The binder covers a surface made mostly of the target's strands, where a tryptophan, leucines and isoleucines offer hydrophobic packing beside a serine and a histidine that offer hydrogen bonds. The target is an Sm domain-containing protein from Trichonephila clavata, possibly just one domain of it, and the binder is a nanobody.

Target sequence: MSATVDNVPIVNPRPFLRSLVGKWVIMKLKWGLTLKGRLVISDQYVNIQLDLVEIYDGETLLSHTHTILIRCNSMVYIHELHDEECEKIVSNWQSRGEFHEIQQQG

Starting nanobody: QVQLQESGGGLVQAGGSLRLSCAASAASLIFNFMGWYRQAPGKERAAAAAAQPDGSTYAADSVKGRFTISRDNAKNTVYLQMNSLKPEDTAVYYCAALGIGLDIRMYWGQGTQVTVSS

Predicted structure:
């Protein structure tokens, strides 16, 4: 346990990342780009696959892609998107006609 | 390793046109986007336009309708056609590319000066 206060989460990368599988997430990369997408896979080497991804610099959308693979060491942070941001990214993908359901392993 | 080599900058009168080119050196990386950022005097560097391998493009509102980005995947080259240039387009223009292999990384050119005189 670091010197953190009780209400500051201490994140173990593997269980936290696994808890995000199937959810819409926002991920900040070390050089400043932001990814929004649905977390599909987090493997034993902490490789991350996002689907239905939008890539931003600040508020500017630069790219979209159906799948991106990310090593954890490129990531500054990742967390679940808030509900209103989820609605926006789903709407964007629906308007492109390319929305694909990401299946949760059952 | 990846190197981005820009060309096409220069001095042009307002209302004129320039075409920027940026070629990526031989690399095995697949670029998710190649594009252009610009940094005007006294401002932060900002994305201007980006192109994906499938031909999809994005542009900042400030340049839509005036700048057209295109990409030649076979040559790993991106082009920015800049029309109806205004003095406020004066900036250093940087080529940028996002590699999405096992290590996601942004690559930058050294920049090329575009100056639009009134």
């Amino acid at each position: 346990m670091s010197a953190t206060v009780d209400n500051v989460p201490i994140v173990n990368p593997r269980p936290f990342l696994r808890s995000l599988v199937g959810k819409w997430v926002i991920m900040k990369l070390k050089w400043g780009l932001t990814l929004k997408g649905r977390l599909v896979i987090s493997d034993q080497y902490v490789n991350i696959q996002l689907d239905l991804v939008e890539i931003y610099d600040g508020e500017t959308l630069l790219s979209h892609t159906h799948t991106i693979l990310i090593r954890c060491n490129s990531m500054v942070y990742i967390h679940e998107l808030h509900d209103e941001e989820c609605e926006k990214i789903v709407s964007n993908w629906q308007s492109r006609g390319e929305f694909h359901e990401i299946q949760q392993q059952g | 390793q990846v190197q981005l080599q820009e060309s096409g900058g220069g001095l042009v009168q307002a209302g004129g046109s320039l075409r920027l080119s940026c070629a990526a050196s031989a690399a095995s990386l697949i670029f998710n986007f190649m594009g252009w950022y610009r940094q005007a005097p006294g401002k932060e560097r900002a994305a201007a336009a980006a192109a994906q391998p499938d031909g999809s493009t994005y542009a900042a509102d400030s340049v839509k309708g005036r700048f057209t980005i295109s990409r030649d995947n076979a040559k790993n080259t991106v082009y920015l056609q800049m029309n109806s240039l205004k003095p406020e387009d004066t900036a250093v223009y940087y080529c940028a590319a996002l590699g999405i292999g096992l290590d996601i990384r942004m690559y930058w050119g050294q920049g090329t000066q575009v100056t639009v005189s009134s």

Every structure and effect here comes from a computer model's assessment of the interface, not from measurement. Residues are numbered sequentially along each chain, without an antibody scheme. Each round makes its substitutions in the current lead, the best nanobody so far.

What happens when binder tyrosine 58 changes to arginine? This CDR2 tyrosine lies against target Leu61, Leu62 and Ser63 and hydrogen-bonds to His64.

Result: The substitution is predicted to weaken binding and is dropped. Arg58 touches target Leu61 and Leu62 and bonds to the Leu61 backbone, but it sits near target Arg96, where repulsion between positive charges is a likely cost.

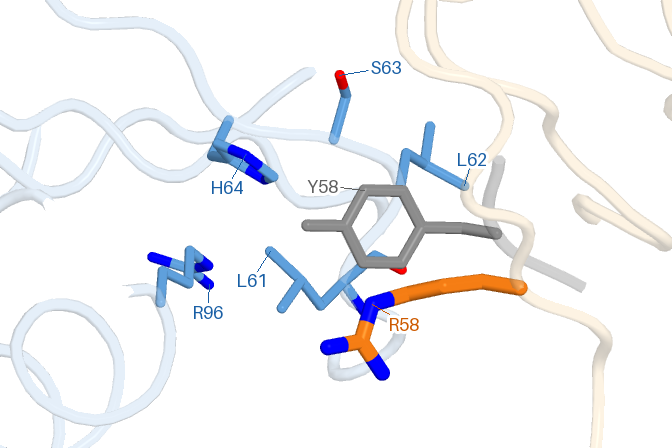
Tyrosine 58 to arginine beside target Leu61, Leu62, His64 and Arg96, with the old side chain gray, the new one orange and target residues blue. The close-ups each come from a single predicted structure, whose polar contacts are dashed; the text follows the consensus of the predictions, so the two can differ.

In CDR1, Phe33 rests on target Leu33, Leu62 and Ser63. What follows from changing phenylalanine 33 to histidine?

Result: Binding is predicted to weaken greatly, and the model finds no reliable arrangement of the complex. A smaller, polar ring probably suits the target's leucines poorly. Phe33 stays.

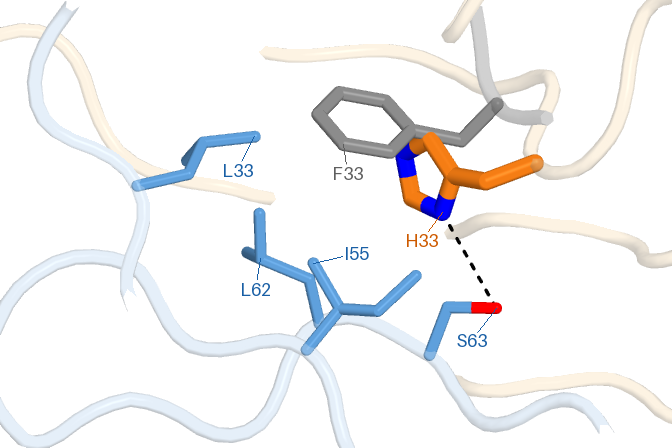
Phenylalanine 33 to histidine, with target Leu33, Ile55, Leu62 and Ser63.

How does the binder fare with asparagine 32 to tyrosine plus methionine 106 to leucine? Asn32 in CDR1 hydrogen-bonds to target Ser63, while Met106 in CDR3 meets target Trp31 and Leu33.

Result: The pair is predicted to destabilize the complex severely and is discarded. With no dependable placement of the nanobody and both changes made together, neither can be singled out.

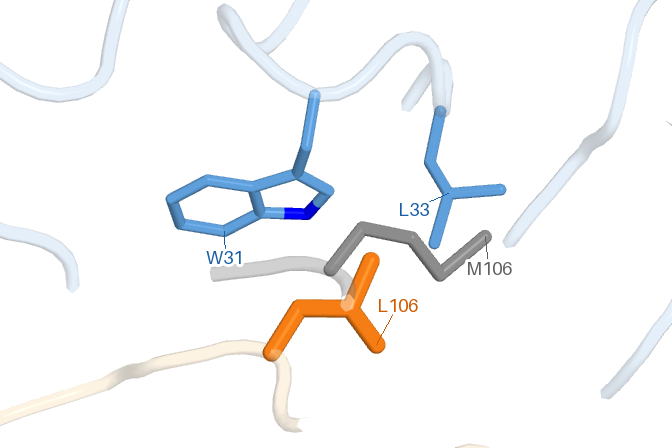
Methionine 106 to leucine, with target Trp31 and Leu33.

Leu98 in CDR3 sits against target Leu33 and Ile55. What does leucine 98 to valine do?

Result: It is predicted to weaken binding sharply, leaving the new contacts uncertain. Valine is also hydrophobic, but may be too short to reach these partners. Leu98 remains.

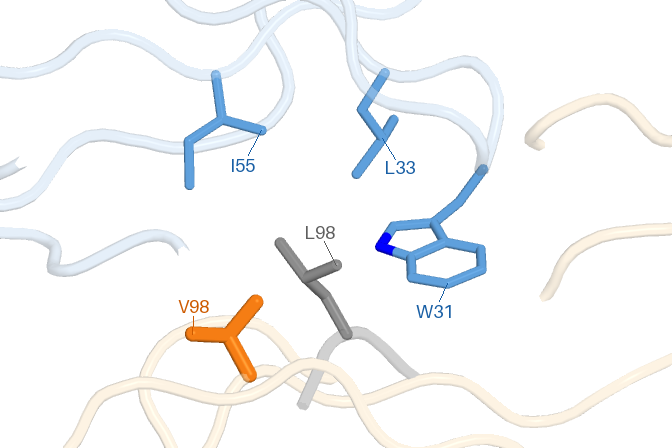
Leucine 98 to valine, near target Trp31, Leu33 and Ile55.

What if CDR2 takes both glutamine 52 to glutamate and tyrosine 58 to methionine? Gln52 hydrogen-bonds to target Ser63 and the His64 backbone, and Tyr58 spans target Leu61 through His64.

Result: Strong destabilization is predicted, with no trustworthy binding geometry, so neither is kept. Glutamate lacks glutamine's hydrogen-bond donor and methionine lacks tyrosine's ring and hydroxyl, and either loss could matter.

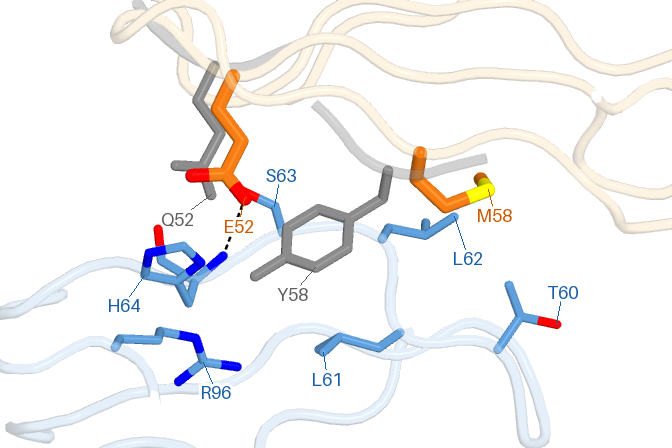
Glutamine 52 to glutamate and tyrosine 58 to methionine, with target Thr60 through His64 and Arg96.

How does phenylalanine 33 to proline affect a binder whose ring there contacts target Leu33, Leu62 and Ser63?

Result: Proline is predicted to weaken binding greatly and is rejected. The nanobody cannot be placed reliably. Removing the ring probably empties a hydrophobic contact, and proline may also distort the backbone.

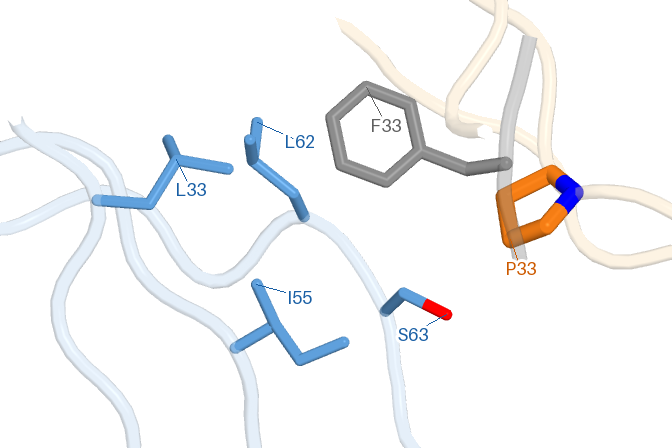
Phenylalanine 33 to proline, beside target Leu33, Leu62 and Ser63.

Binder Met106 touches target Trp31 and Leu33. What comes of methionine 106 to phenylalanine?

Result: This substitution is predicted to strengthen binding and joins the current lead. Phe106 keeps the same partners, and its broad ring plausibly fits the tryptophan better. The gain comes even though binder Asp103 loses its salt bridge to target Arg71 and binder Ile104 loses contact with target Ile70.

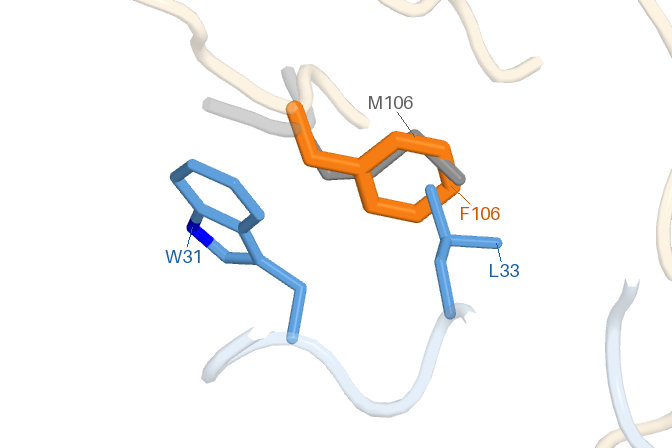
Methionine 106 to phenylalanine, with target Trp31 and Leu33.

What is the effect of asparagine 32 to histidine, where the binder hydrogen-bonds to target Ser63?

Result: The complex is predicted to be far less stable, and its geometry is unresolved. A bulkier ring may be unable to reproduce the small amide's hydrogen bond. Asn32 is retained.

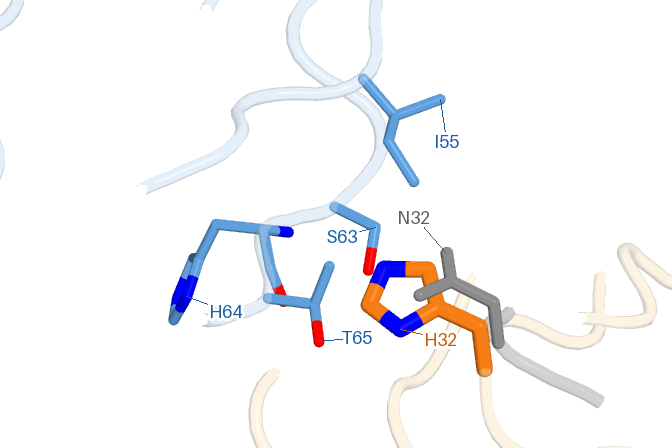
Asparagine 32 to histidine, near target Ile55, Ser63, His64 and Thr65.

Ala50 in CDR2 touches target Leu62, and Ile104 in CDR3 touches target Trp31 and Ile68. What do alanine 50 to tyrosine and isoleucine 104 to valine do together?

Result: They are predicted to weaken binding severely and are set aside. No credible pose emerges. Tyrosine might crowd a space that fits alanine, but this round does not separate the substitutions.

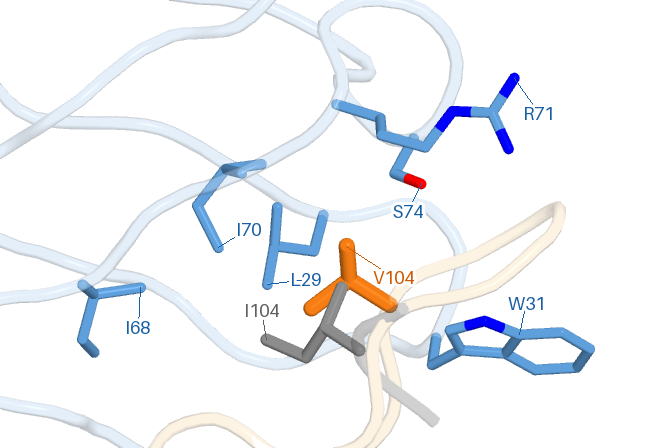
Isoleucine 104 to valine, with target Trp31, Ile68 and Ile70.

Arg105 in CDR3 only grazes target Trp31. How does arginine 105 to aspartate fare?

Result: Aspartate is predicted to stabilize the complex and is carried forward. It too only brushes Trp31, but binder Asp103 regains its salt bridge to target Arg71, and binder Ile104 again meets target Ile70. The benefit may be indirect, through the loop's charge or positioning.

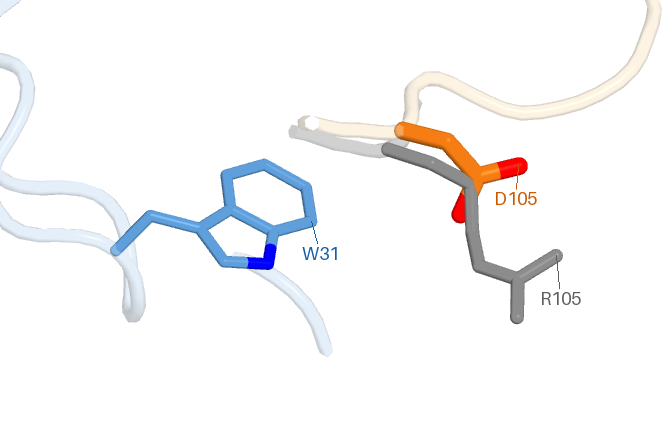
Arginine 105 to aspartate, beside target Trp31.

The current lead's Phe106 lies on target Trp31 and Leu33. What about phenylalanine 106 to leucine?

Result: Binding is predicted to weaken, so Phe106 stays. Leucine reaches the same residues, which suggests that a larger, flat aromatic face matters here beyond hydrophobicity alone.

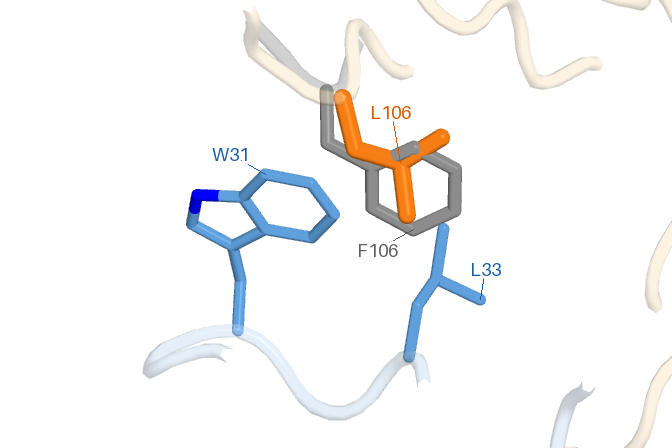
Phenylalanine 106 to leucine, with target Trp31 and Leu33.

What does tyrosine 58 to threonine do? Binder Tyr58 still covers target Leu61, Leu62 and Ser63 and bonds to His64.

Result: Threonine is predicted to destabilize the complex and is not adopted. It touches target Leu61 and bonds to its backbone, but neither it nor binder Ala47 now packs against target Leu62. Reduced cover of that leucine may be the cost.

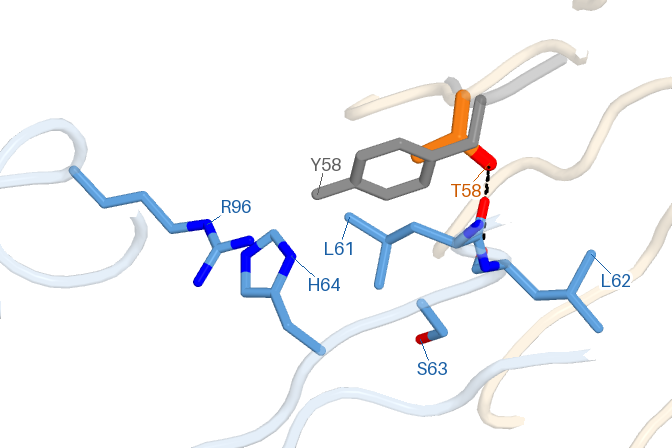
Tyrosine 58 to threonine, near target Leu61 through His64.

Binder Phe33 contacts target Leu33, Leu62 and Ser63. What happens with phenylalanine 33 to tyrosine?

Result: The added hydroxyl is predicted to weaken binding greatly, and the current lead stands. Tyr33 has the same partners, so the contacts do not explain this. One possibility is the penalty for burying a polar group among leucines.

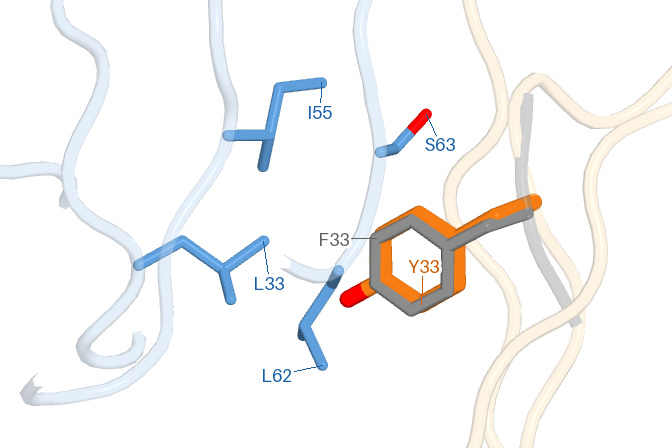
Phenylalanine 33 to tyrosine, with target Leu33, Leu62 and Ser63.

How does phenylalanine 33 to threonine fare alongside leucine 102 to aspartate? The binder's ring meets target Leu33, Leu62 and Ser63, whereas Leu102 in CDR3 hardly reaches target Arg71.

Result: A large destabilization is predicted, without a reliable pose, and both are dropped. Loss of the ring would fit the earlier rounds at position 33, though Asp102 may contribute.

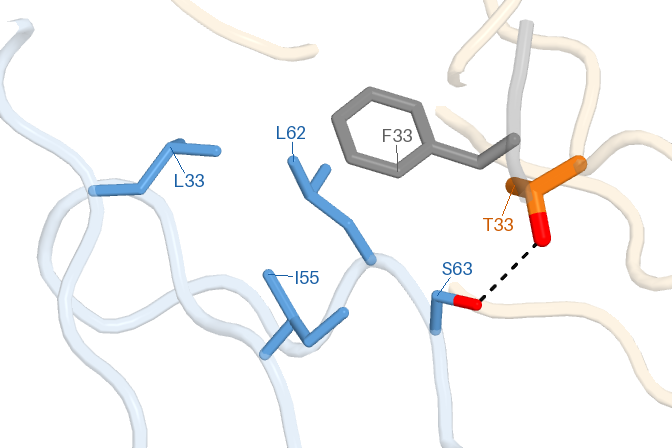
Phenylalanine 33 to threonine, beside target Leu33, Leu62 and Ser63.

Binder Tyr58 runs along target Leu61 through His64, and Ile100 in CDR3 touches target Ile68. What follows from tyrosine 58 to asparagine with isoleucine 100 to valine?

Result: Together they are predicted to strengthen binding, and both enter the current lead. Asn58 lies against target Leu61 and Leu62 and hydrogen-bonds to the Leu62 backbone, while Val100 has no persistent partner. Binder Ala47 leaves target Leu62, and binder Asp103 loses its salt bridge. The new backbone bond may outweigh these losses, but neither substitution can be credited alone.

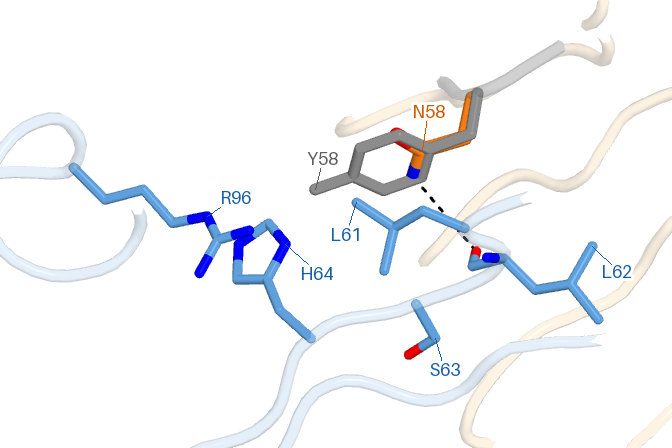
Tyrosine 58 to asparagine, with target Leu61 through His64.

What if CDR3 takes glycine 99 to aspartate and isoleucine 104 to alanine? Gly99 has no regular target partner, while Ile104 contacts target Trp31, Ile68 and Ile70.

Result: The pair is predicted to weaken binding sharply and is discarded. Asp99 makes no lasting contact and Ala104 keeps only Trp31, although binder Asn32 gains a backbone hydrogen bond with target Ser63 and binder Leu98 reaches target Ile55. Lost packing or lost glycine flexibility could be responsible.

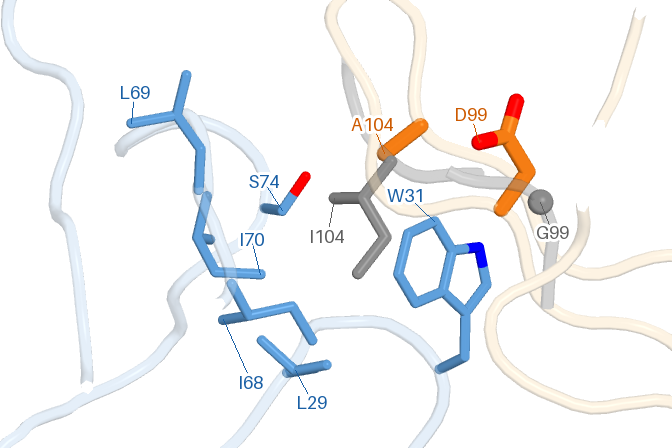
Isoleucine 104 to alanine and glycine 99 to aspartate, with target Trp31, Ile68 and Ile70.

Binder Gln52 hydrogen-bonds to target Ser63 and His64, and the backbone of binder Leu102 now bonds to target Arg71. What do glutamine 52 to tyrosine and leucine 102 to serine do?

Result: They are predicted to destabilize the complex greatly and are not kept. The new contacts cannot be resolved. Disruption of the glutamine's hydrogen bonds is plausible, but is not tested separately.

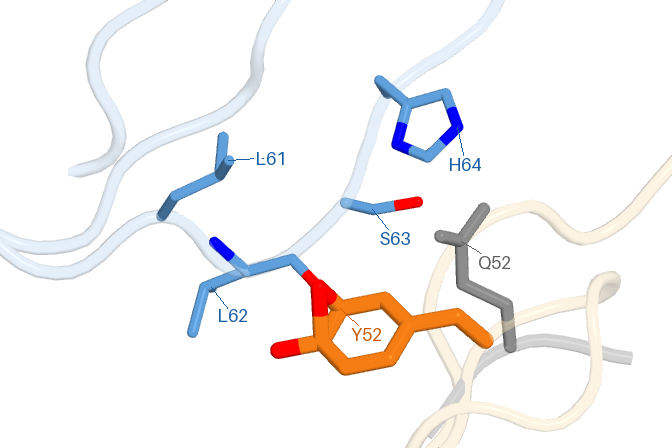
Glutamine 52 to tyrosine, near target Leu61 through His64.

What does isoleucine 104 to alanine do alone, at the binder's contact with target Trp31, Ile68 and Ile70?

Result: Predicted binding is essentially unchanged, and Ile104 stays. Ala104 only skims target Trp31, but binder Leu98 now packs against that tryptophan, perhaps compensating. This implicates Asp99, alone or combined with Ala104, in the large loss when they are paired.

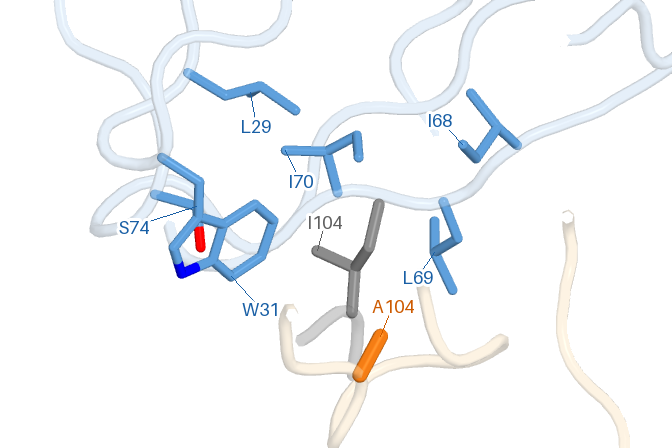
Isoleucine 104 to alanine, with target Trp31, Ile68 and Ile70.

Binder Leu29 in CDR1 makes no sustained contact with the target. How does leucine 29 to isoleucine fare?

Result: The complex is predicted to be about as stable as before, and the current lead is retained. Ile29 also lacks a steady partner, which probably explains the indifference.

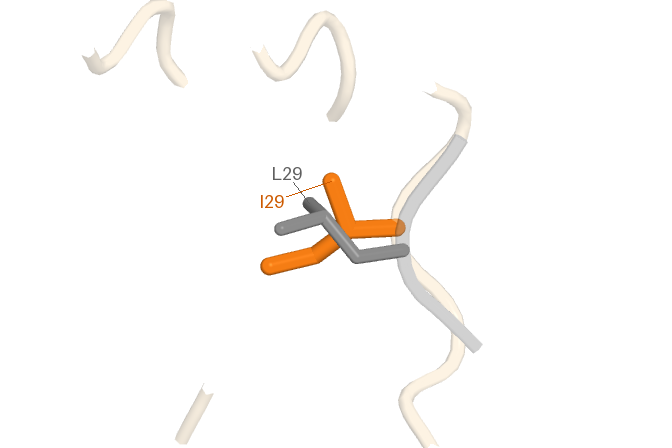
Leucine 29 to isoleucine, with no target residue near enough to draw.

The best design overall combines tyrosine 58 to asparagine, isoleucine 100 to valine, arginine 105 to aspartate and methionine 106 to phenylalanine. It is predicted to bind far more strongly than the starting nanobody, with a confidently modelled interface.

Final nanobody: QVQLQESGGGLVQAGGSLRLSCAASAASLIFNFMGWYRQAPGKERAAAAAAQPDGSTNAADSVKGRFTISRDNAKNTVYLQMNSLKPEDTAVYYCAALGVGLDIDFYWGQGTQVTVSS

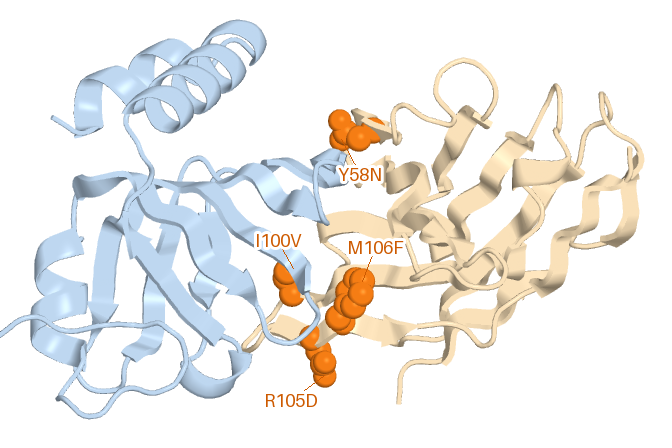
The whole final complex, with the target pale blue, the binder pale orange and side chains that differ from the start as orange spheres.

Against this target, the predictions favor hydrophobic cover of target Trp31, Leu33 and Leu62. The binder supplies it with phenylalanine at 33, leucine at 98 and phenylalanine at 106, where the ring outperforms methionine and leucine. They also favor keeping neutral amides along target Leu61 through His64: binder Asn32, Gln52 and Asn58, the last tested only with Val100. Binder Tyr37 bonds to target Asp57 and the small binder Ala50 meets target Leu62, though neither is tested alone. In CDR3, aspartate is preferred to arginine at 105, while the bulk of Ile104 and the Asp103 salt bridge appear dispensable.

The predictions argue against a polar ring or proline at binder position 33, histidine at 32, valine at 98, and arginine or threonine at 58. On the less certain evidence of paired substitutions, they also disfavor replacing binder Gln52, enlarging Ala50 or putting aspartate in place of Gly99.